Designing a nanobody against ribosomal protein L19

The target is 50S ribosomal protein L19, or possibly one domain of it, from an unclassified Elusimicrobiota bacterium.

Target sequence: MHIDIEKLSLEELLELNRRVVRRIDYLHSLKTRVHLDRFEPGDSVSFQSDGHAVRGLVVRVNSKTLSIRTKDAHWNIHPRFVTKLPETGGKAPPVLEELGTKSNKPKQDK

Starting nanobody: QVQLVESGGGLVQAEGSLRLSCLVSGDTLSRYSAGWYRQAPGKQREFVARIIPSDETFYADSVRGRFTISKDNSKKTLYLQMGSLQPEDTAVYYCRLARTTQYWGQGTQVTVSS

Backbone model:
């Protein structure tokens, strides 16, 4: 598609800008919904705040954000900035599945 | 191997109550995030309630205040107490356990008549 903006009047440019902004906002809202669908209440998550990883629990999935409770605070964070952590029996590392040592992957340790 | 068997579904009149049970075999219930999900015909499966290993509970907005999730680790059983039931609660209810791997039951039908 090709639009010749130099042939538009000021009024036409202002209306085009309004329509472009609305279309961009709509497309962002669709992407936000896809991100939100990856989460549900009770998920363990992390996000960056002031250069540090902060961990918390999702307490609610809102229309545009996740409500996350951390140790010290309640946050509303856009889902694109939130990472889902593994569901473990506490804060155990990702290797909880190997507590029973059923994995037979060779250990490379010399 | 972990197996989940739901029971307690049935036909109930609006404003009635039901208690669903999910019996867990093959592992310790307390190690899992345990939850209930439901699927009405022609709709996507949706989250209903979850209890995590710390015993904290979470609910979908549509059931908050009417449903209560609980568990009895010694009986390896997850429960969903459903009160003030409405026709919109009609669905197949599924039990789920999740850790690094997730397990699902086969579901129990709940039908709420008006």
């Amino acid at each position: 598609m090709h639009i010749d903006i130099e042939k538009l009047s000021l009024e036409e440019l202002l209306e085009l800008n309004r329509r472009v902004v609305r279309r961009i906002d709509y497309l962002h809202s669709l992407k936000t919904r896809v991100h939100l669908d990856r989460f549900e209440p009770g998920d363990s998550v992390s996000f960056q705040s002031d250069g540090h990883a902060v961990r918390g629990l999702v307490v609610r999935v809102n229309s545009k954000t996740l409500s996350i409770r951390t140790k010290d605070a309640h946050w509303n964070i856009h889902p694109r900035f939130v990472t889902k952590l593994p569901e473990t029996g506490g804060k155990a590392p990702p290797v909880l599945e190997e507590l029973g040592t059923k994995s037979n992957k060779p250990k490379q340790d010399k | 191997q972990v197996q989940l068997v739901e029971s307690g579904g049935g036909l109930v009149q609006a404003e009635g109550s039901l208690r669903l049970s999910c019996l867990v075999s093959g592992d310790t219930l307390s190690r899992y995030s345990a939850g209930w999900y439901r699927q009405a015909p022609g709709k996507q499966r949706e989250f209903v309630a979850r209890i995590i290993p710390s015993d904290e509970t979470f609910y979908a907005d549509s059931v908050r205040g009417r449903f209560t999730i609980s568990k009895d680790n010694s009986k390896k059983t997850l429960y969903l107490q459903m009160g003030s039931l409405q026709p919109e609660d009609t669905a197949v209810y599924y039990c789920r356990l999740a850790r690094t791997t997730q397990y699902w039951g086969q579901g129990t039908q709940v039908t709420v008549s008006s």

The site combines strand residues of the target (G42 to S44, L57 to R60, and R69) with loop residues (E40, P41, E87 to K91, and P93). Numbering is sequential along each chain and follows no antibody scheme. All structures and binding outcomes here are computer predictions rather than measurements. Each mutant is made from, and compared with, the best design so far, called the incumbent.

1. The first mutant combines P53T and R96D. In the binder, P53 of CDR2 rests against target G89, and R96 of CDR3 forms a salt bridge with target E40. The mutant is predicted to bind far worse, and no reliable pose emerges. Aspartate may repel E40, although the two replacements cannot be judged separately.

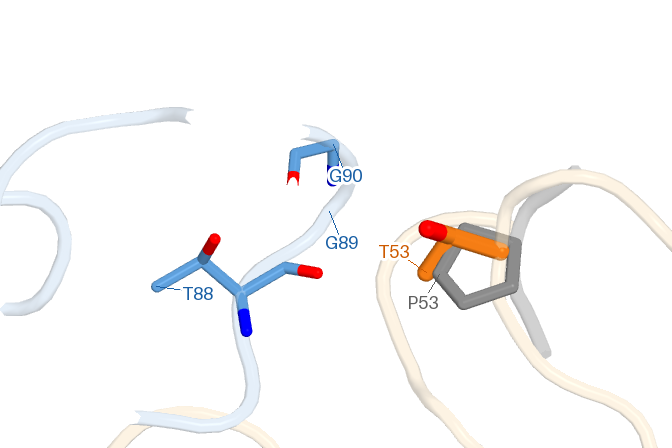
P53T overlaid on the incumbent's pose near target T88, G89 and G90, with the old side chain gray, the new one orange and target residues blue. The close-ups each come from a single predicted structure, whose polar contacts are dashed; the text counts only contacts that most of the models share.

2. R50N replaces a CDR2 arginine that pairs with target E40, D43 and E87, lies against G42 and hydrogen-bonds to the P41 backbone. Taken on its own, R50N appears to strongly disfavor predicted binding. The pose is uncertain, but short, neutral asparagine presumably cannot satisfy this acidic cluster.

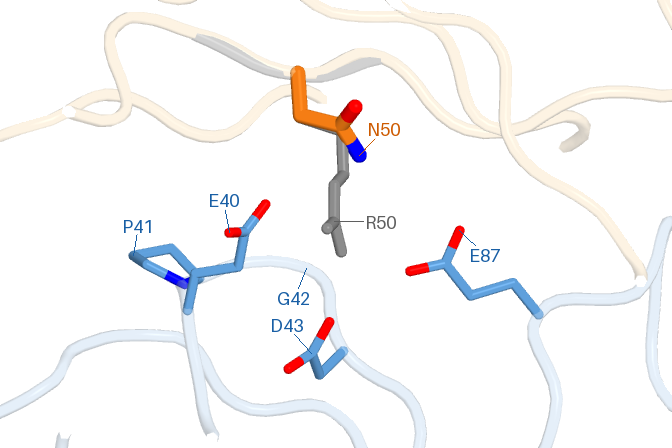
R50N overlaid on the incumbent's pose near target E40, D43 and E87.

3. R50K changes the same arginine, while E56I replaces the CDR2 partner in a salt bridge with target R69. With both, the binder is expected to bind less avidly. No dependable pose results. Lysine keeps the charge but lacks arginine's broad hydrogen-bonding group, and isoleucine cannot pair with R69, so either could be responsible.

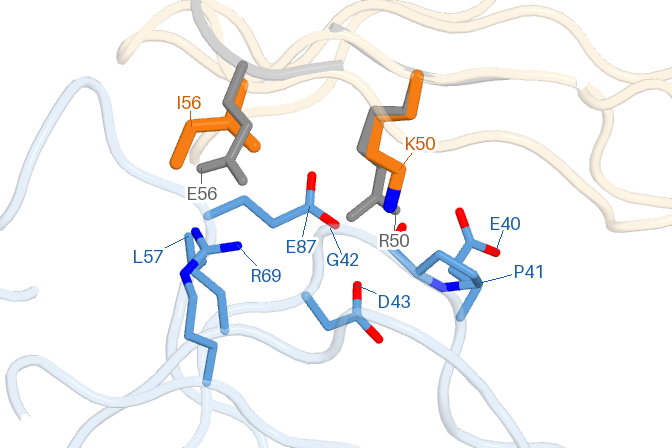
R50K and E56I overlaid on the incumbent's pose near target E40, D43, R69 and E87.

4. R31V and F58Y alter a CDR1 residue that grazes target G89 and a CDR2 ring lying on target P41, G42 and V59. Afterward, the modelled binder holds on much more loosely than the incumbent, with no clear pose. The added hydroxyl may suit this nonpolar patch poorly, though R31V could contribute.

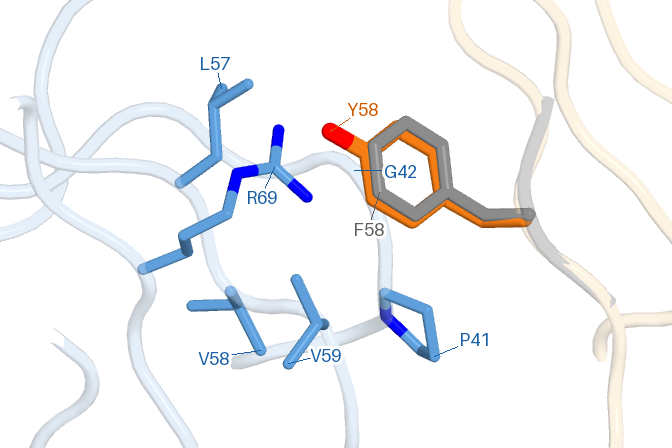
F58Y overlaid on the incumbent's pose near target P41, G42 and V59.

5. R50T replaces the arginine at the acidic cluster, and T100I a CDR3 residue with no lasting contact. The predicted complex is far looser than the incumbent's, and its geometry is unresolved. Given mutant 2, losing the arginine is probably explanation enough.

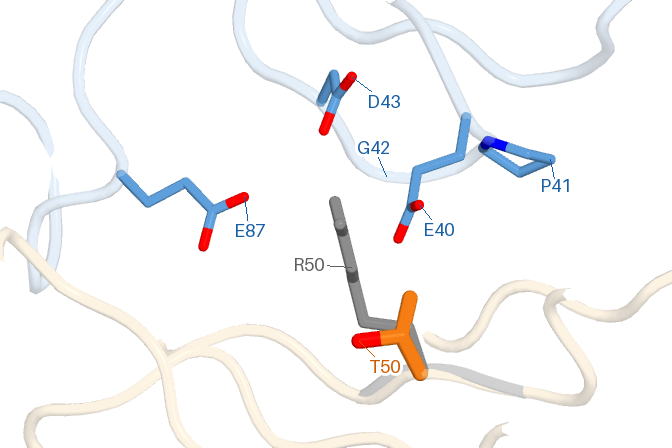
R50T overlaid on the incumbent's pose near target E40, D43 and E87.

6. R50H offers histidine to the same target acids. This mutant is predicted to bind far worse. Its placement is unreliable, but histidine probably lacks both the reach and the steady positive charge of arginine.

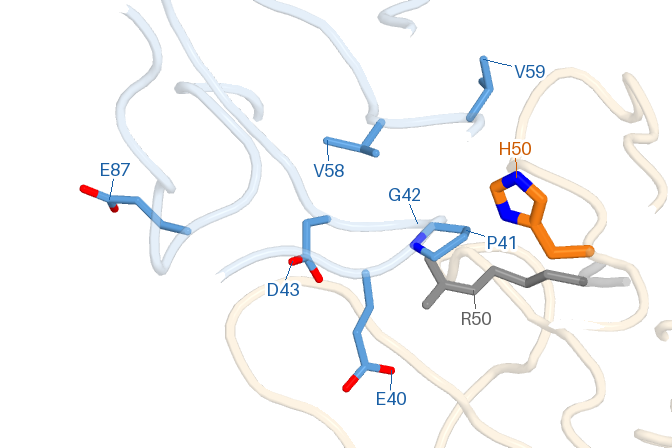
R50H with target E40, P41, D43 and E87.

7. R50Q, again at the acidic cluster, comes with R99K, where CDR3 brushes target E87. Taken together, they appear to strongly disfavor computed binding. No pose is trustworthy, and glutamine's inability to form salt bridges is the likeliest cause.

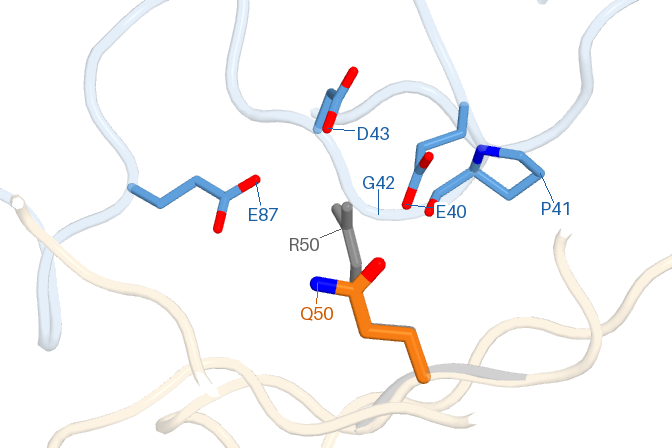
R50Q overlaid on the incumbent's pose near target E40, D43 and E87.

8. R50Y and F58H change the residues facing the acidic cluster and the nonpolar patch. With them, the binder is expected to bind much less avidly. The pose is undetermined, and both the lost charge and the more polar ring at 58 may hurt.

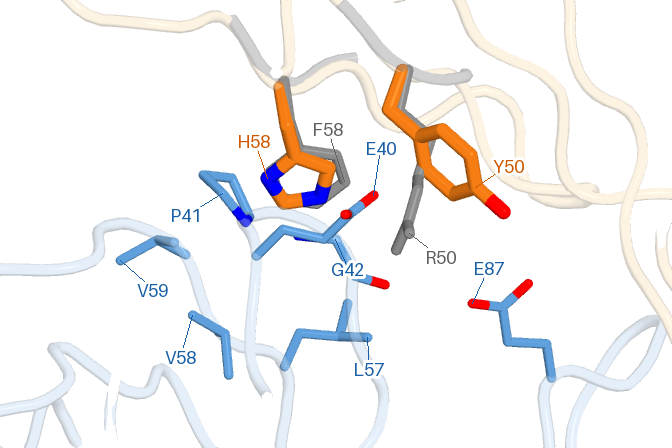
R50Y and F58H overlaid on the incumbent's pose near target E40, P41, V59 and E87.

9. A98T and T101R both lie in CDR3, where A98 grazes target E87 and binder T101 has no stable contact. After these replacements, the binder is predicted to hold on more tightly, and it becomes the incumbent. The pose shifts, and binder I52 leaves target L57. T98 still only grazes E87 and R101 finds no steady partner, so the contacts do not explain the gain.

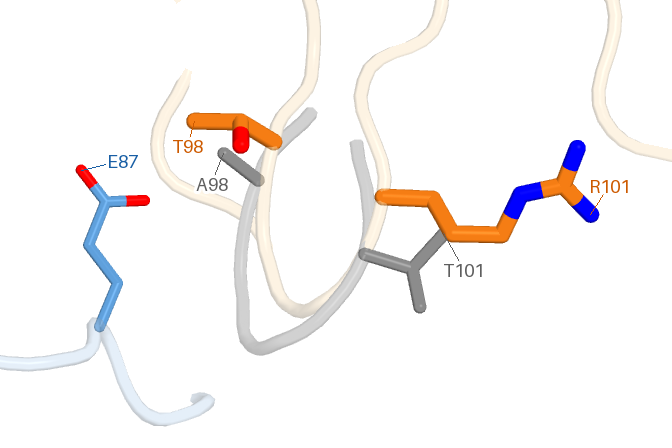
T101R and A98T with target E87.

10. T57P changes a CDR2 residue without a steady contact, and T98G removes the side chain brushing target E87. The modelled complex is looser than the incumbent's. Binder F47 gains contact with target E40, P53 with G89, and the R99 backbone with E87, but R96 loses its salt bridge to E40. That loss may outweigh the additions.

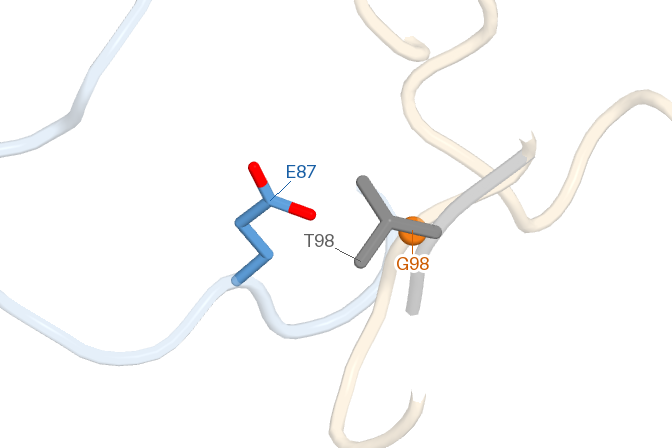
T98G with target E87.

11. S33T alters a CDR1 residue lightly touching target E87, and R96H the arginine paired with target E40. The mutant is predicted to bind far worse and has no convincing pose. As in mutant 1, removal of R96 is a plausible but unisolated cause.

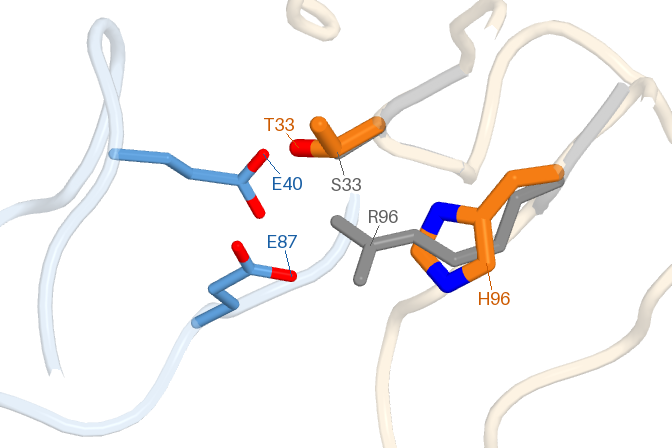
R96H and S33T overlaid on the incumbent's pose near target E40 and E87.

12. D55G removes a CDR2 side chain with no lasting contact, and R99G one that skims target E87. Together they appear to favor predicted binding, and this mutant becomes the incumbent. In a shifted pose, G99 skims target E87 to G89. Binder D27 hydrogen-bonds to the target K91 backbone, Y32 settles on G90, and T98 on E87. Glycine may let the loops approach more closely, though neither replacement alone can take the credit.

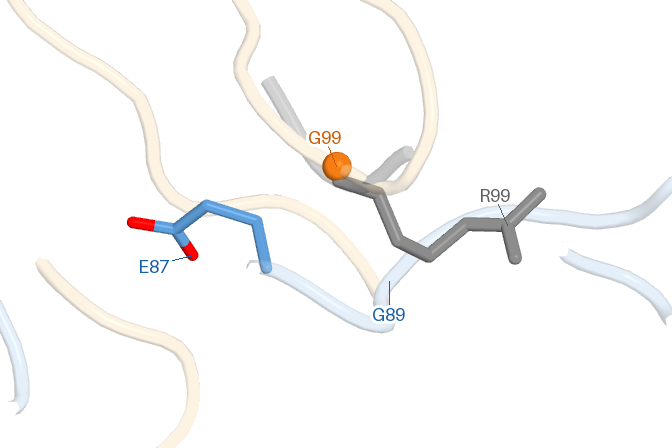
R99G near target E87 and G89, with the old binder overlaid on the new pose.

13. F58W enlarges the ring resting on target P41, G42 and V59. With it, the binder is expected to bind much less avidly. No reliable pose remains, perhaps because the patch cannot accommodate tryptophan.

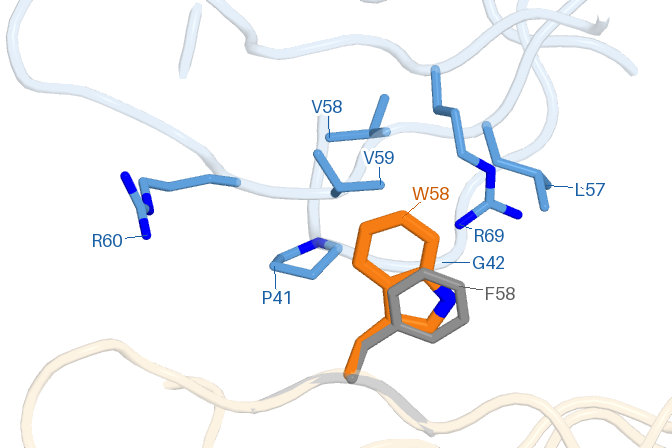
F58W overlaid on the incumbent's pose near target P41, G42 and V59.

14. E56Y replaces the glutamate paired with target R69. Afterward, the modelled binder holds on far more loosely than the incumbent. The pose shifts, and Y56 meets target G100 and T101, while binder D27, Y32 and T100 lose target K91, G90 and T88, respectively. The salt bridge probably helps orient the binder.

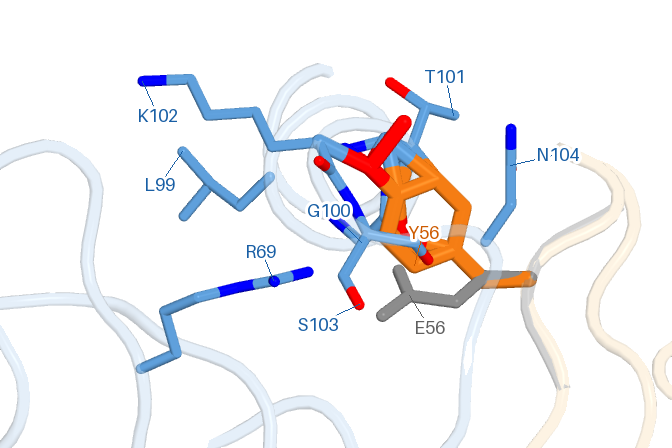
E56Y near target R69, G100 and T101, with the old binder overlaid on the new pose.

15. S33K lengthens the CDR1 side chain that just reaches target E87. The predicted complex is tighter, making this the incumbent. K33 forms a salt bridge with E87 and hydrogen-bonds to target S44 and the G42 backbone. Binder R50 gives up E87, and binder T100 gains a hydrogen bond to the target K91 backbone. Sharing the acids between two positive residues may satisfy them better.

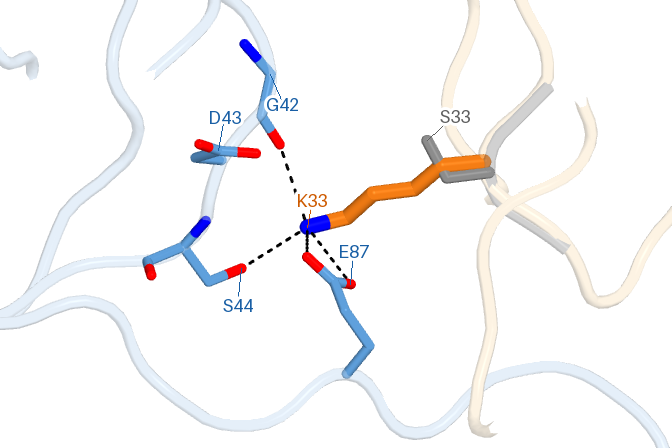
S33K with target G42, D43, S44 and E87.

16. K33R replaces the lysine linking target G42, S44 and E87, while T98A trims a side chain resting on E87. The mutant is predicted to bind far worse, without a dependable pose. Charge is preserved, so arginine's bulk, the lost threonine contact or both may be responsible.

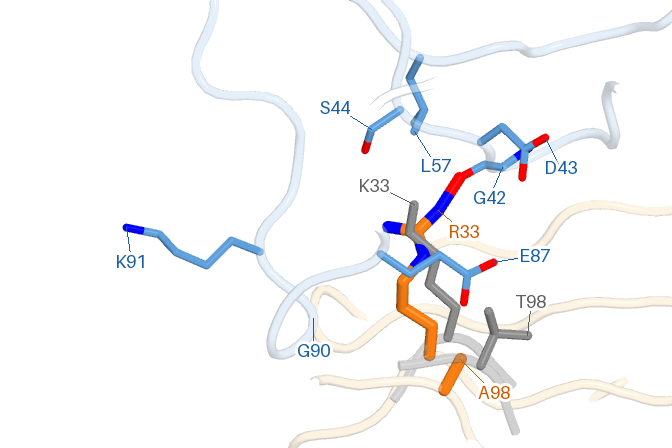
K33R and T98A with target G42, S44 and E87.

17. G99P replaces the CDR3 glycine that skims target E87 and G89. Taken on its own, it appears to strongly disfavor computed binding. Proline presses against both residues, but binder G26 and D27 lose their hold on target K91. A stiffer CDR3 may keep that target loop from settling against CDR1.

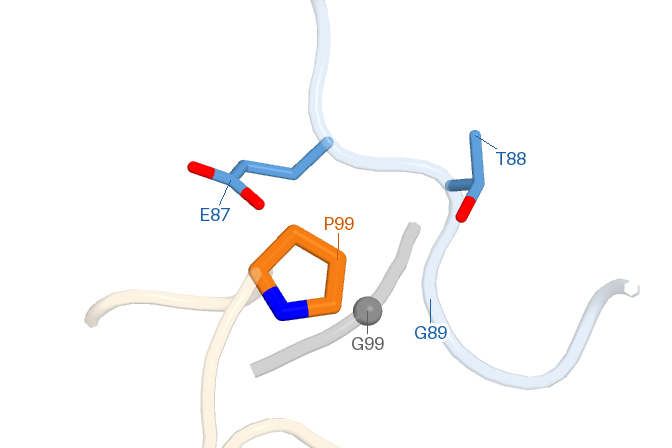
G99P with target E87, T88 and G89.

The best design is mutant 15, which carries S33K, D55G, A98T, R99G and T101R. It is predicted to bind far better than the start, with moderate confidence in its modelled interface.

Final sequence: QVQLVESGGGLVQAEGSLRLSCLVSGDTLSRYKAGWYRQAPGKQREFVARIIPSGETFYADSVRGRFTISKDNSKKTLYLQMGSLQPEDTAVYYCRLTGTRQYWGQGTQVTVSS

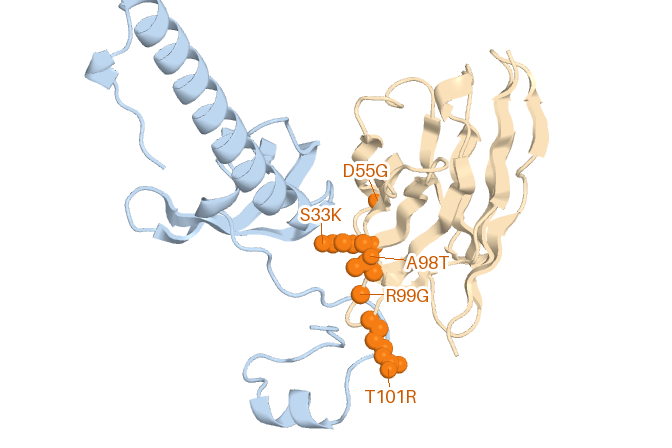
The final complex, with the target pale blue, the binder pale orange and side chains that differ from the start as orange spheres.

The predictions favor long, positive side chains facing the target's acids: binder R50 at E40 and D43, K33 at E87, and probably R96 at E40. They also favor glutamate at binder position 56, opposite target R69, and phenylalanine at 58, on target P41, G42 and V59. In the framework, Y37 and F47 add contacts with target E40 and P41, though neither is varied here.

The target loop from E87 to K91 is held by binder G26, D27, R31, Y32, T98 and T100, an arrangement that seems to suit a flexible glycine at 99. The predictions argue against replacing R50, enlarging F58, making position 56 aromatic or placing proline at 99. Less directly, they advise against giving up R96 or disturbing K33 and T98 together.